# A minibinder against an HTH cro/C1-type domain-containing protein

The binder covered a mostly helical surface of an HTH cro/C1-type domain-containing protein, where arginines and leucines lay alongside a short polar loop and the target's N-terminus.

Target sequence: MGLTDFGRTVRKARLDAKETLSTMAKSLGVSPAFLSAMETGRKKIPAEWVKNITQFFLERGIEVKDLDIYADISNKNTSLEGCSPQQQMLIAGFARSNFDAATLEKFADLLGAGVKKNNE

Starting binder, 66 residues: SEEEIEELLKGMNEEELEDAFNVAYSQIYDELYYSGKMPKLFPEVYNIFKPVLSEERFLELYRRAQ

Here is the predicted structure of the unmutated complex.
């Protein structure tokens, strides 16, 4: 597995922060290999590390949006905690369905996943 | 040393080599970014891994790290 969207997001923010893989890893108290493994999807990304990485960037004046979503995608897992039973059924049904690209775009537009242009 | 690095890499399996490649690529990418020197091929990454990777495998890992 190569660099994921989580990893690309982190690398872009790391460059904005004037950091390297090594200096960021040192600040977080982990090895460069551990950090790289999360960025390339070789290791699952625990929720605490999503928070730690978000905080690392916030302390440096950089807001990293949707990092939790990118982590869920990299982990191929998302929590259903706080979802109603109806939402859980819809999520499960969606995950088990096959949609073409045009239909997926329509779902993405409804959810605002690509752009936050419409407040509803 | 170069000899110590080569011996270490030769002892790695495919997964370990890919992980080592990704670490080296990412660190060197970040360093080159700040220097303003962003060539298509990073000489340091090439020189480190050419003794232990075929050209085909090197190019595949290189593409994936981008």
């Amino acid at each position: 597995m190569g660099l994921t969207d989580f990893g690309r997001t982190v690398r872009k923010a790391r460059l904005d922060a004037k950091e390297t893989l090594s200096t960021m890893a040192k600040s977080l108290g982990v090895s460069p290999a551990f950090l790289s493994a999360m960025e390339t999807g070789r290791k699952k990304i625990p929720a605490e590390w999503v928070k730690n990485i978000t905080q690392f960037f916030l302390e440096r004046g950089i807001e990293v949006k949707d990092l939790d979503i990118y982590a869920d995608i990299s982990n191929k897992n998302t929590s259903l905690e706080g979802c109603s039973p109806q939402q859980q059924m819809l999520i499960a049904g969606f995950a088990r369905s096959n949609f073409d690209a045009a239909t997926l775009e329509k779902f993405a537009d409804l959810l605002g996943a690509g752009v936050k242009k419409n407040n509803e | 040393s170069e000899e110590e690095i080569e011996e270490l890499l030769k002892g790695m399996n495919e997964e370990e080599l890919e992980d080592a490649f990704n670490v080296a690529y990412s660190q060197i990418y970040d360093e080159l970014y700040y220097s303003g020197k962003m060539p298509k091929l990073f000489p340091e990454v090439y020189n480190i891994f050419k003794p232990v990777l075929s050209e085909e495998r090197f190019l595949e890992l290189y593409r994936r790290a981008q």

Binder helix 2 supplied most of the starting interface. Its Asp19 and Asp30 formed salt bridges with target Arg42 and Arg14, respectively, while its Tyr29, Tyr33 and Tyr34 gathered around target Leu15. All structures and outcomes here are computed predictions, plausible but never measured.

## Helix 2 and the target's N-terminus

Design 1 combined p.Tyr34Leu in helix 2 with p.Arg64Glu in helix 4, and the modelled interface improved. Leu34 gave up the tyrosine's hydrogen bonds to the target backbone but still packed against Leu15, Lys18 and Glu19. Position 64 traded a backbone hydrogen bond with target Leu3 for a bond to the backbone of Met1, which binder Glu18 and Asn22 also reached. Either substitution could have been responsible, and both entered the baseline, the best design so far.

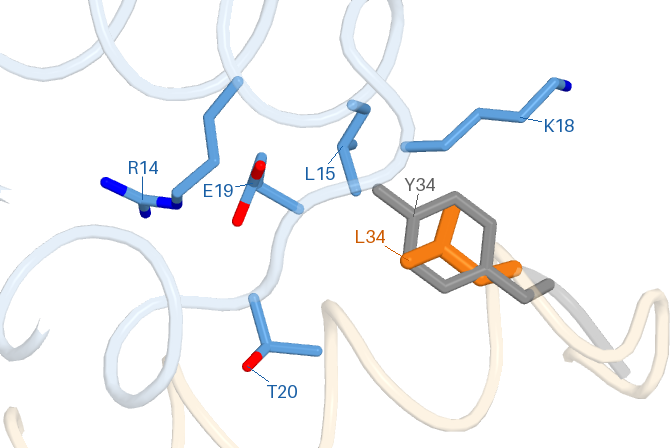
Position 34 in p.Tyr34Leu, with the old side chain gray, the new one orange, and target Arg14, Leu15, Lys18, Glu19 and Thr20 blue. Each close-up shows one of several predicted models, with close polar atoms joined by dashes; only those that persist from model to model count as bonds in the text.

Design 2, p.Glu18Trp with p.Leu34Lys, was strongly disfavored by the calculation. Glu18 had contacted target Met1 and paired with Arg42, while Leu34 had rested on target Leu15. The variant could not be placed reliably, so the loss of an ion pair and of hydrophobic packing is only a possible explanation.

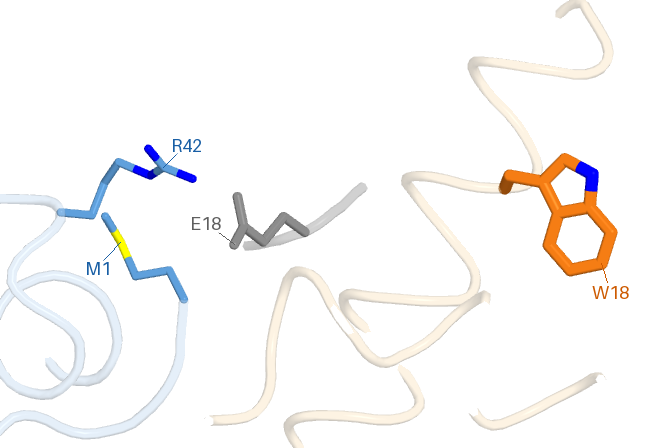
The p.Glu18Trp substitution overlaid on the baseline pose, with target Met1 and Arg42.

Design 3 made p.Glu31Ser, which was predicted to be tolerated, without benefit. Both side chains only grazed target Thr20, and the baseline kept Glu31.

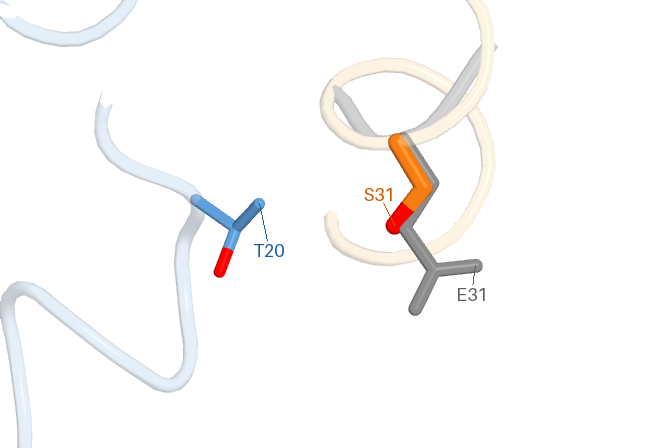
The p.Glu31Ser substitution beside target Thr20.

Design 4 paired p.Glu15Leu with p.Asp30Asn, for a large predicted loss. Glu15 had formed a salt bridge with target Arg42. Asp30 had formed one with Arg14 while hydrogen-bonding to the target's Leu21 backbone. No dependable binding mode emerged, perhaps because each substitution removed a negative charge facing an arginine.

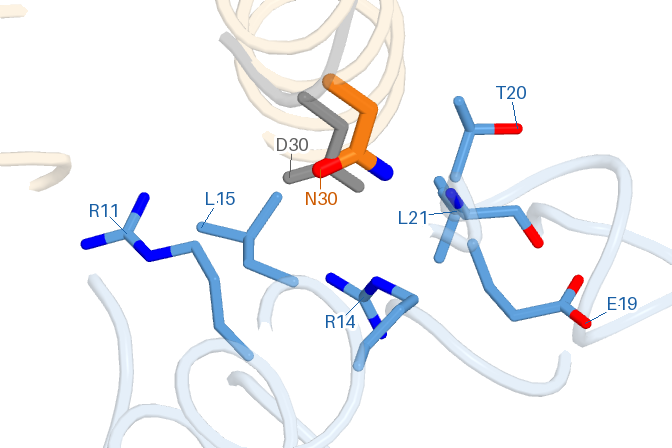
The p.Asp30Asn substitution on the baseline pose, among target residues including Arg14, Leu15, Thr20 and Leu21.

## The binder's outer surface and the target's Met1 and Thr20

Design 5 introduced p.Ser35Glu in helix 2 and p.Lys40Leu in helix 3, and the calculation favored it. Neither position touched the target consistently, before or after, and binder Glu15 and Asp19 even lost packing against target Arg42. The contacts did not explain the gain, but both substitutions joined the baseline.

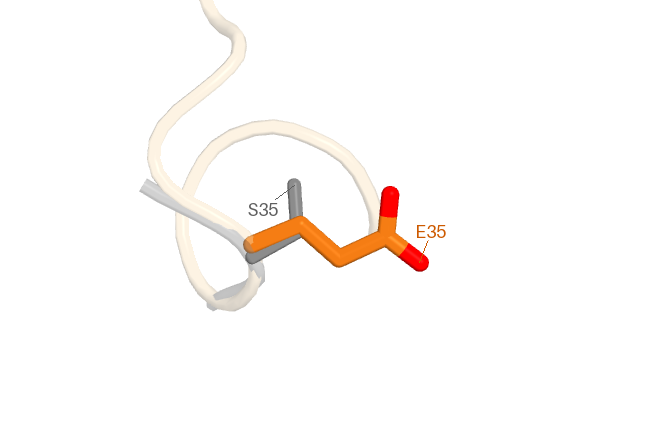
The p.Ser35Glu substitution, with no target residue near enough to draw.

With p.Tyr25Gln and p.Glu64Phe, design 6 left the modelled interface about as good as before. Position 25 still only brushed target Arg11. Phe64 replaced the glutamate's hydrogen bond to target Met1 with packing there and a backbone bond to Gly2, possibly an even exchange. Neither substitution was kept.

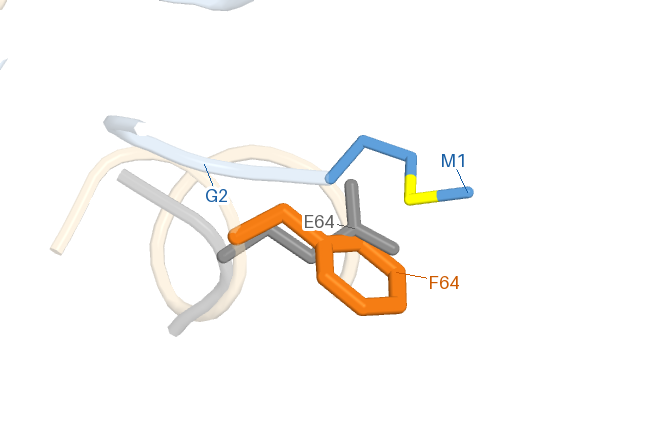
The p.Glu64Phe substitution with target Met1 and Gly2.

Design 7, p.Glu31Leu, brought neither a predicted gain nor a loss. Leucine packed against target Thr20, which glutamate had hardly reached, but the closer contact apparently added little and was not adopted.

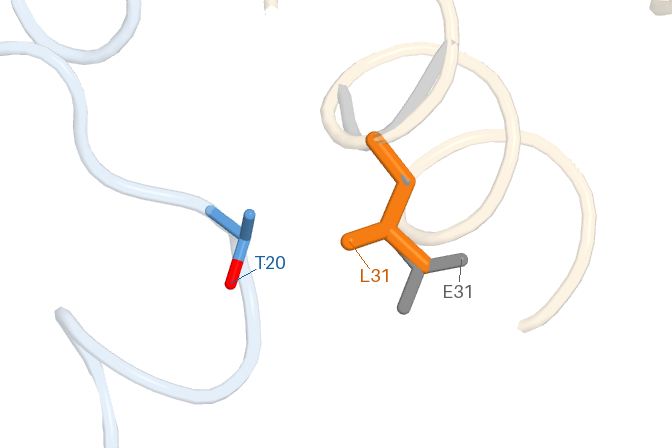
The p.Glu31Leu substitution next to target Thr20.

The calculation was indifferent to design 8, p.Glu31Lys with p.Glu64Ala. Despite the reversed charge, position 31 remained at the fringe of target Thr20. Ala64 lost the hydrogen bond to target Met1, while binder Glu18 regained one, which may have compensated. The baseline stood.

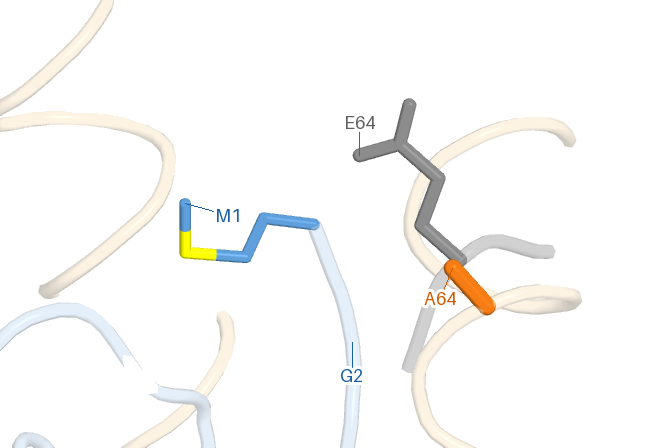
The p.Glu64Ala substitution near target Met1 and Gly2.

Design 9 repeated p.Glu31Ser on the updated baseline and was again predicted to be neutral. Contact with target Thr20 stayed marginal, although binder Glu64 gained a backbone hydrogen bond with target Gly2. Serine was not carried forward.

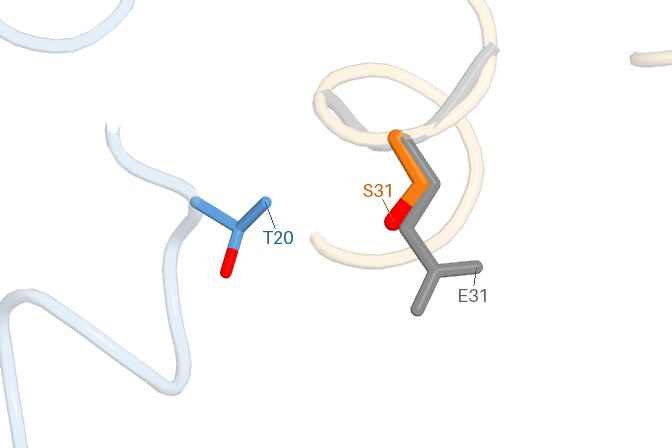
The p.Glu31Ser substitution and target Thr20.

Design 10 made p.Glu6Ala in helix 1, which was predicted to be advantageous and entered the baseline. Neither residue had lasting contact with the target. Elsewhere, binder Glu15 recovered its packing against target Arg42, and binder Asn22 hydrogen-bonded to the target's Met1 backbone. Alanine suits helices, so an indirect effect through the binder's fold is conceivable, though unproven.

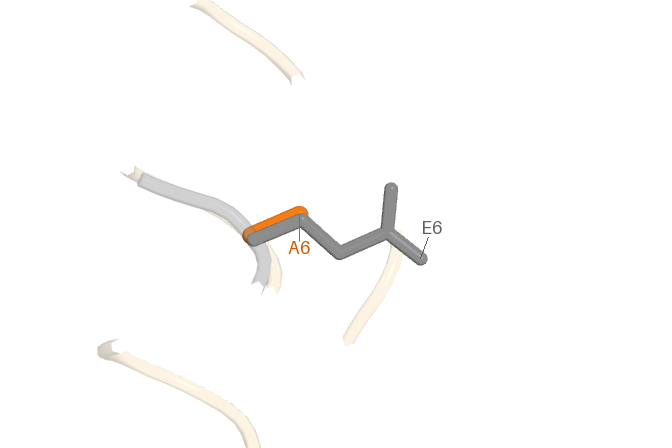
The p.Glu6Ala substitution, with no target residue within drawing range.

## The target's arginines and the Leu15 to Ser22 stretch

In design 11, p.Asp19Leu and p.Leu34Ala made the modelled interface deteriorate sharply. Leu19 lay against target Ala33 instead of forming a salt bridge with Arg42. Ala34, probably too short, lost the packing against target Leu15, Lys18 and Glu19. New contacts from binder Val23 and Ser26 to target Leu21 evidently did not make up for this, and the two substitutions' effects could not be separated.

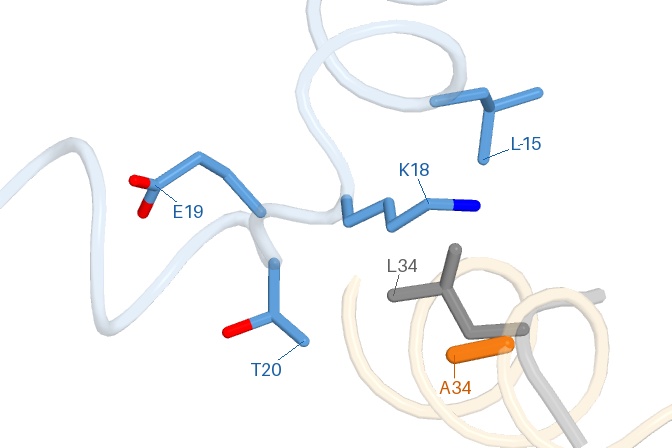
The p.Leu34Ala substitution with target Leu15, Lys18, Glu19 and Thr20.

Design 12 carried p.Gln27Glu alone and was disfavored. Gln27 had hydrogen-bonded to target Thr20 and Ser22 and to the backbone of Leu21 and Ser22. Glutamate retained only the Ser22 bonds. The two side chains are nearly identical in shape, so this site probably preferred a neutral amide, which can donate hydrogen bonds as well as accept them.

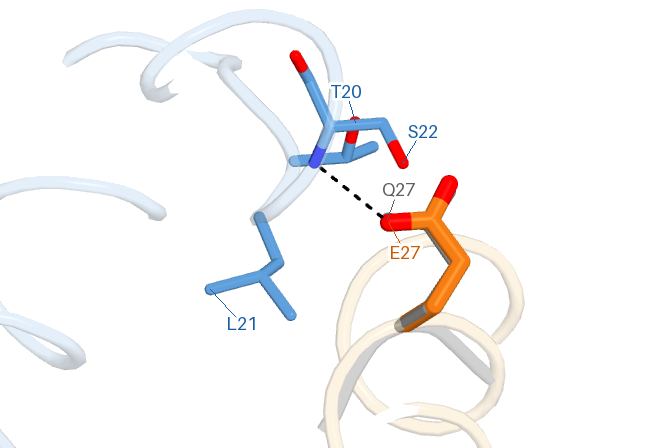
The p.Gln27Glu substitution facing target Thr20, Leu21 and Ser22.

Design 13, p.Tyr29Trp with p.Tyr33Leu, was predicted to be severely damaging. Position 29 still packed against target Arg11 and Leu15, and position 33 against Leu15, so the local contacts offered no explanation. Farther away, binder Glu15 let go of target Arg42 and binder Asn22 lost its bond to target Met1, suggesting that the new shapes shifted the helix.

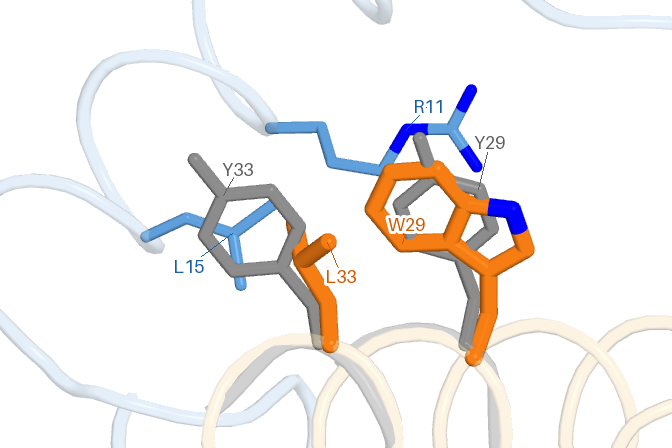
The p.Tyr29Trp and p.Tyr33Leu substitutions with target Arg11 and Leu15.

Design 14 combined p.Tyr29Trp with p.Glu64Tyr and gave a large predicted loss. Trp29 kept target Arg11 but lost Leu15, and the same distant contacts disappeared. Tyr64 exchanged the bond to target Met1 for packing and a backbone bond to Gly2, just as the tolerated Phe64 had. That made tryptophan the likelier cause, although it was never tried alone.

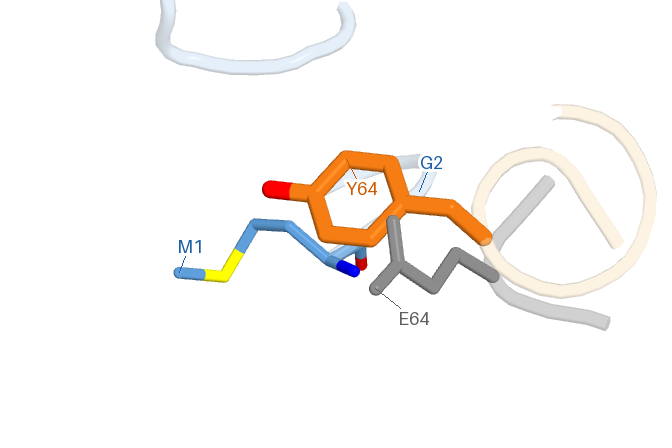
The p.Glu64Tyr substitution beside target Met1 and Gly2.

Design 15, p.Tyr29Phe with p.Asp30Asn, was heavily disfavored. It removed the hydroxyl from the ring lying on target Arg11 and Leu15, along with the charge facing Arg14, and the binder's placement became uncertain. Both designs containing Asn30 ended this way, which implicated the Arg14 salt bridge without isolating it.

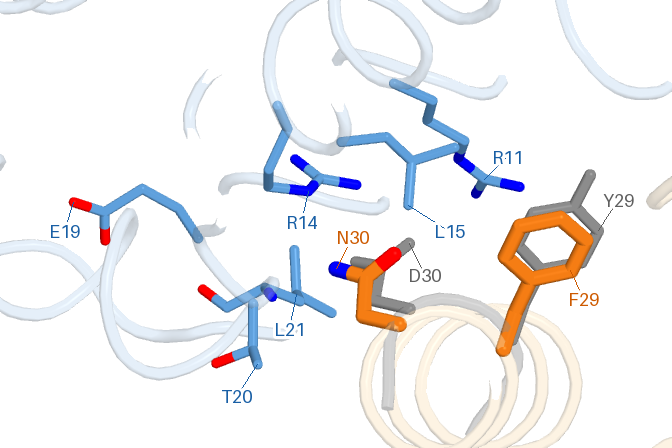
The p.Asp30Asn and p.Tyr29Phe substitutions on the baseline pose, with target residues including Arg11, Arg14 and Leu15.

For design 16, p.Gln27Phe with p.Glu64Phe, the predicted loss was large. No trustworthy pose was available for comparison. Since Phe64 had been tolerated earlier, the probable problem was Phe27, a bulky ring unable to replace glutamine's hydrogen bonds to target Thr20, Leu21 and Ser22.

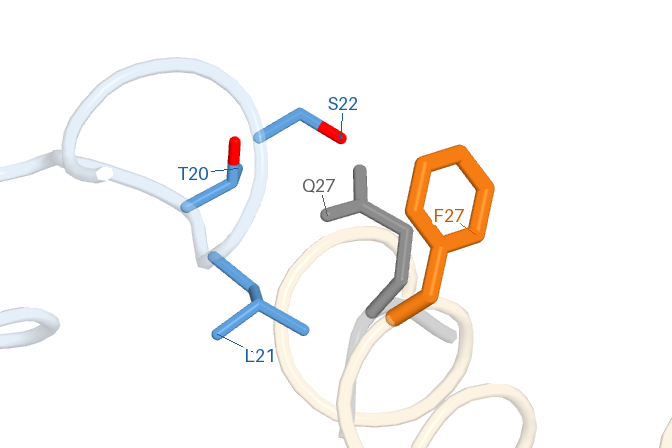
The p.Gln27Phe substitution superimposed on the baseline pose, with target Thr20, Leu21 and Ser22.

Design 17 introduced p.Gln27Ile and p.Ala65Thr, and the modelled interface deteriorated greatly. Ile27 packed against target Leu21 but made none of glutamine's hydrogen bonds. Position 65, in helix 4, only skimmed the target near Gly2 with either residue, so the lost polar network seemed the better explanation.

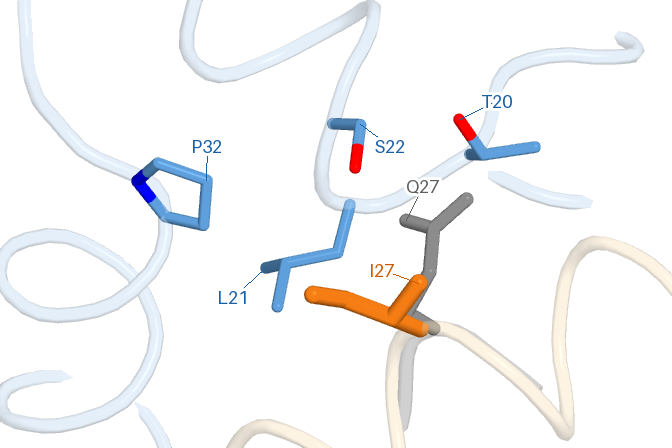
The p.Gln27Ile substitution with target Thr20, Leu21, Ser22 and Pro32.

## The whole interface

Design 10 was the best overall, and the calculation strongly favored it over the start. It carried p.Glu6Ala, p.Tyr34Leu, p.Ser35Glu, p.Lys40Leu and p.Arg64Glu.

Final sequence: SEEEIAELLKGMNEEELEDAFNVAYSQIYDELYLEGKMPLLFPEVYNIFKPVLSEERFLELYREAQ

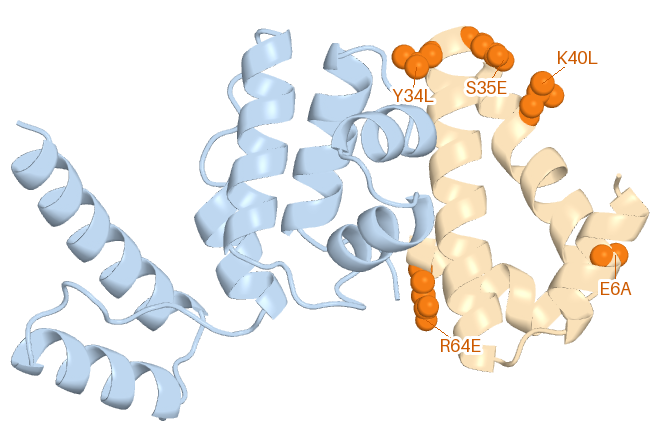
The final complex, with the target pale blue, the binder pale orange, and side chains that differ from the start as orange spheres.

The predictions favored a helix presenting acidic side chains to the target's arginines: Glu15, Glu18 and Asp19 toward Arg42, and Asp30 toward Arg14. They also favored Tyr29, Tyr33 and Leu34 around target Leu15, and a neutral amide, Gln27, against the target's Thr20 to Ser22 segment. Of these preferences, only glutamine's was isolated by a single substitution.

Binder positions 31 and 64 accepted varied chemistry, and some predicted gains came from outside the interface. The designs to avoid, by these calculations, were those that removed the arginine-facing acids, put tryptophan at 29 or alanine or lysine at 34, or replaced Gln27 with an acidic or hydrophobic side chain.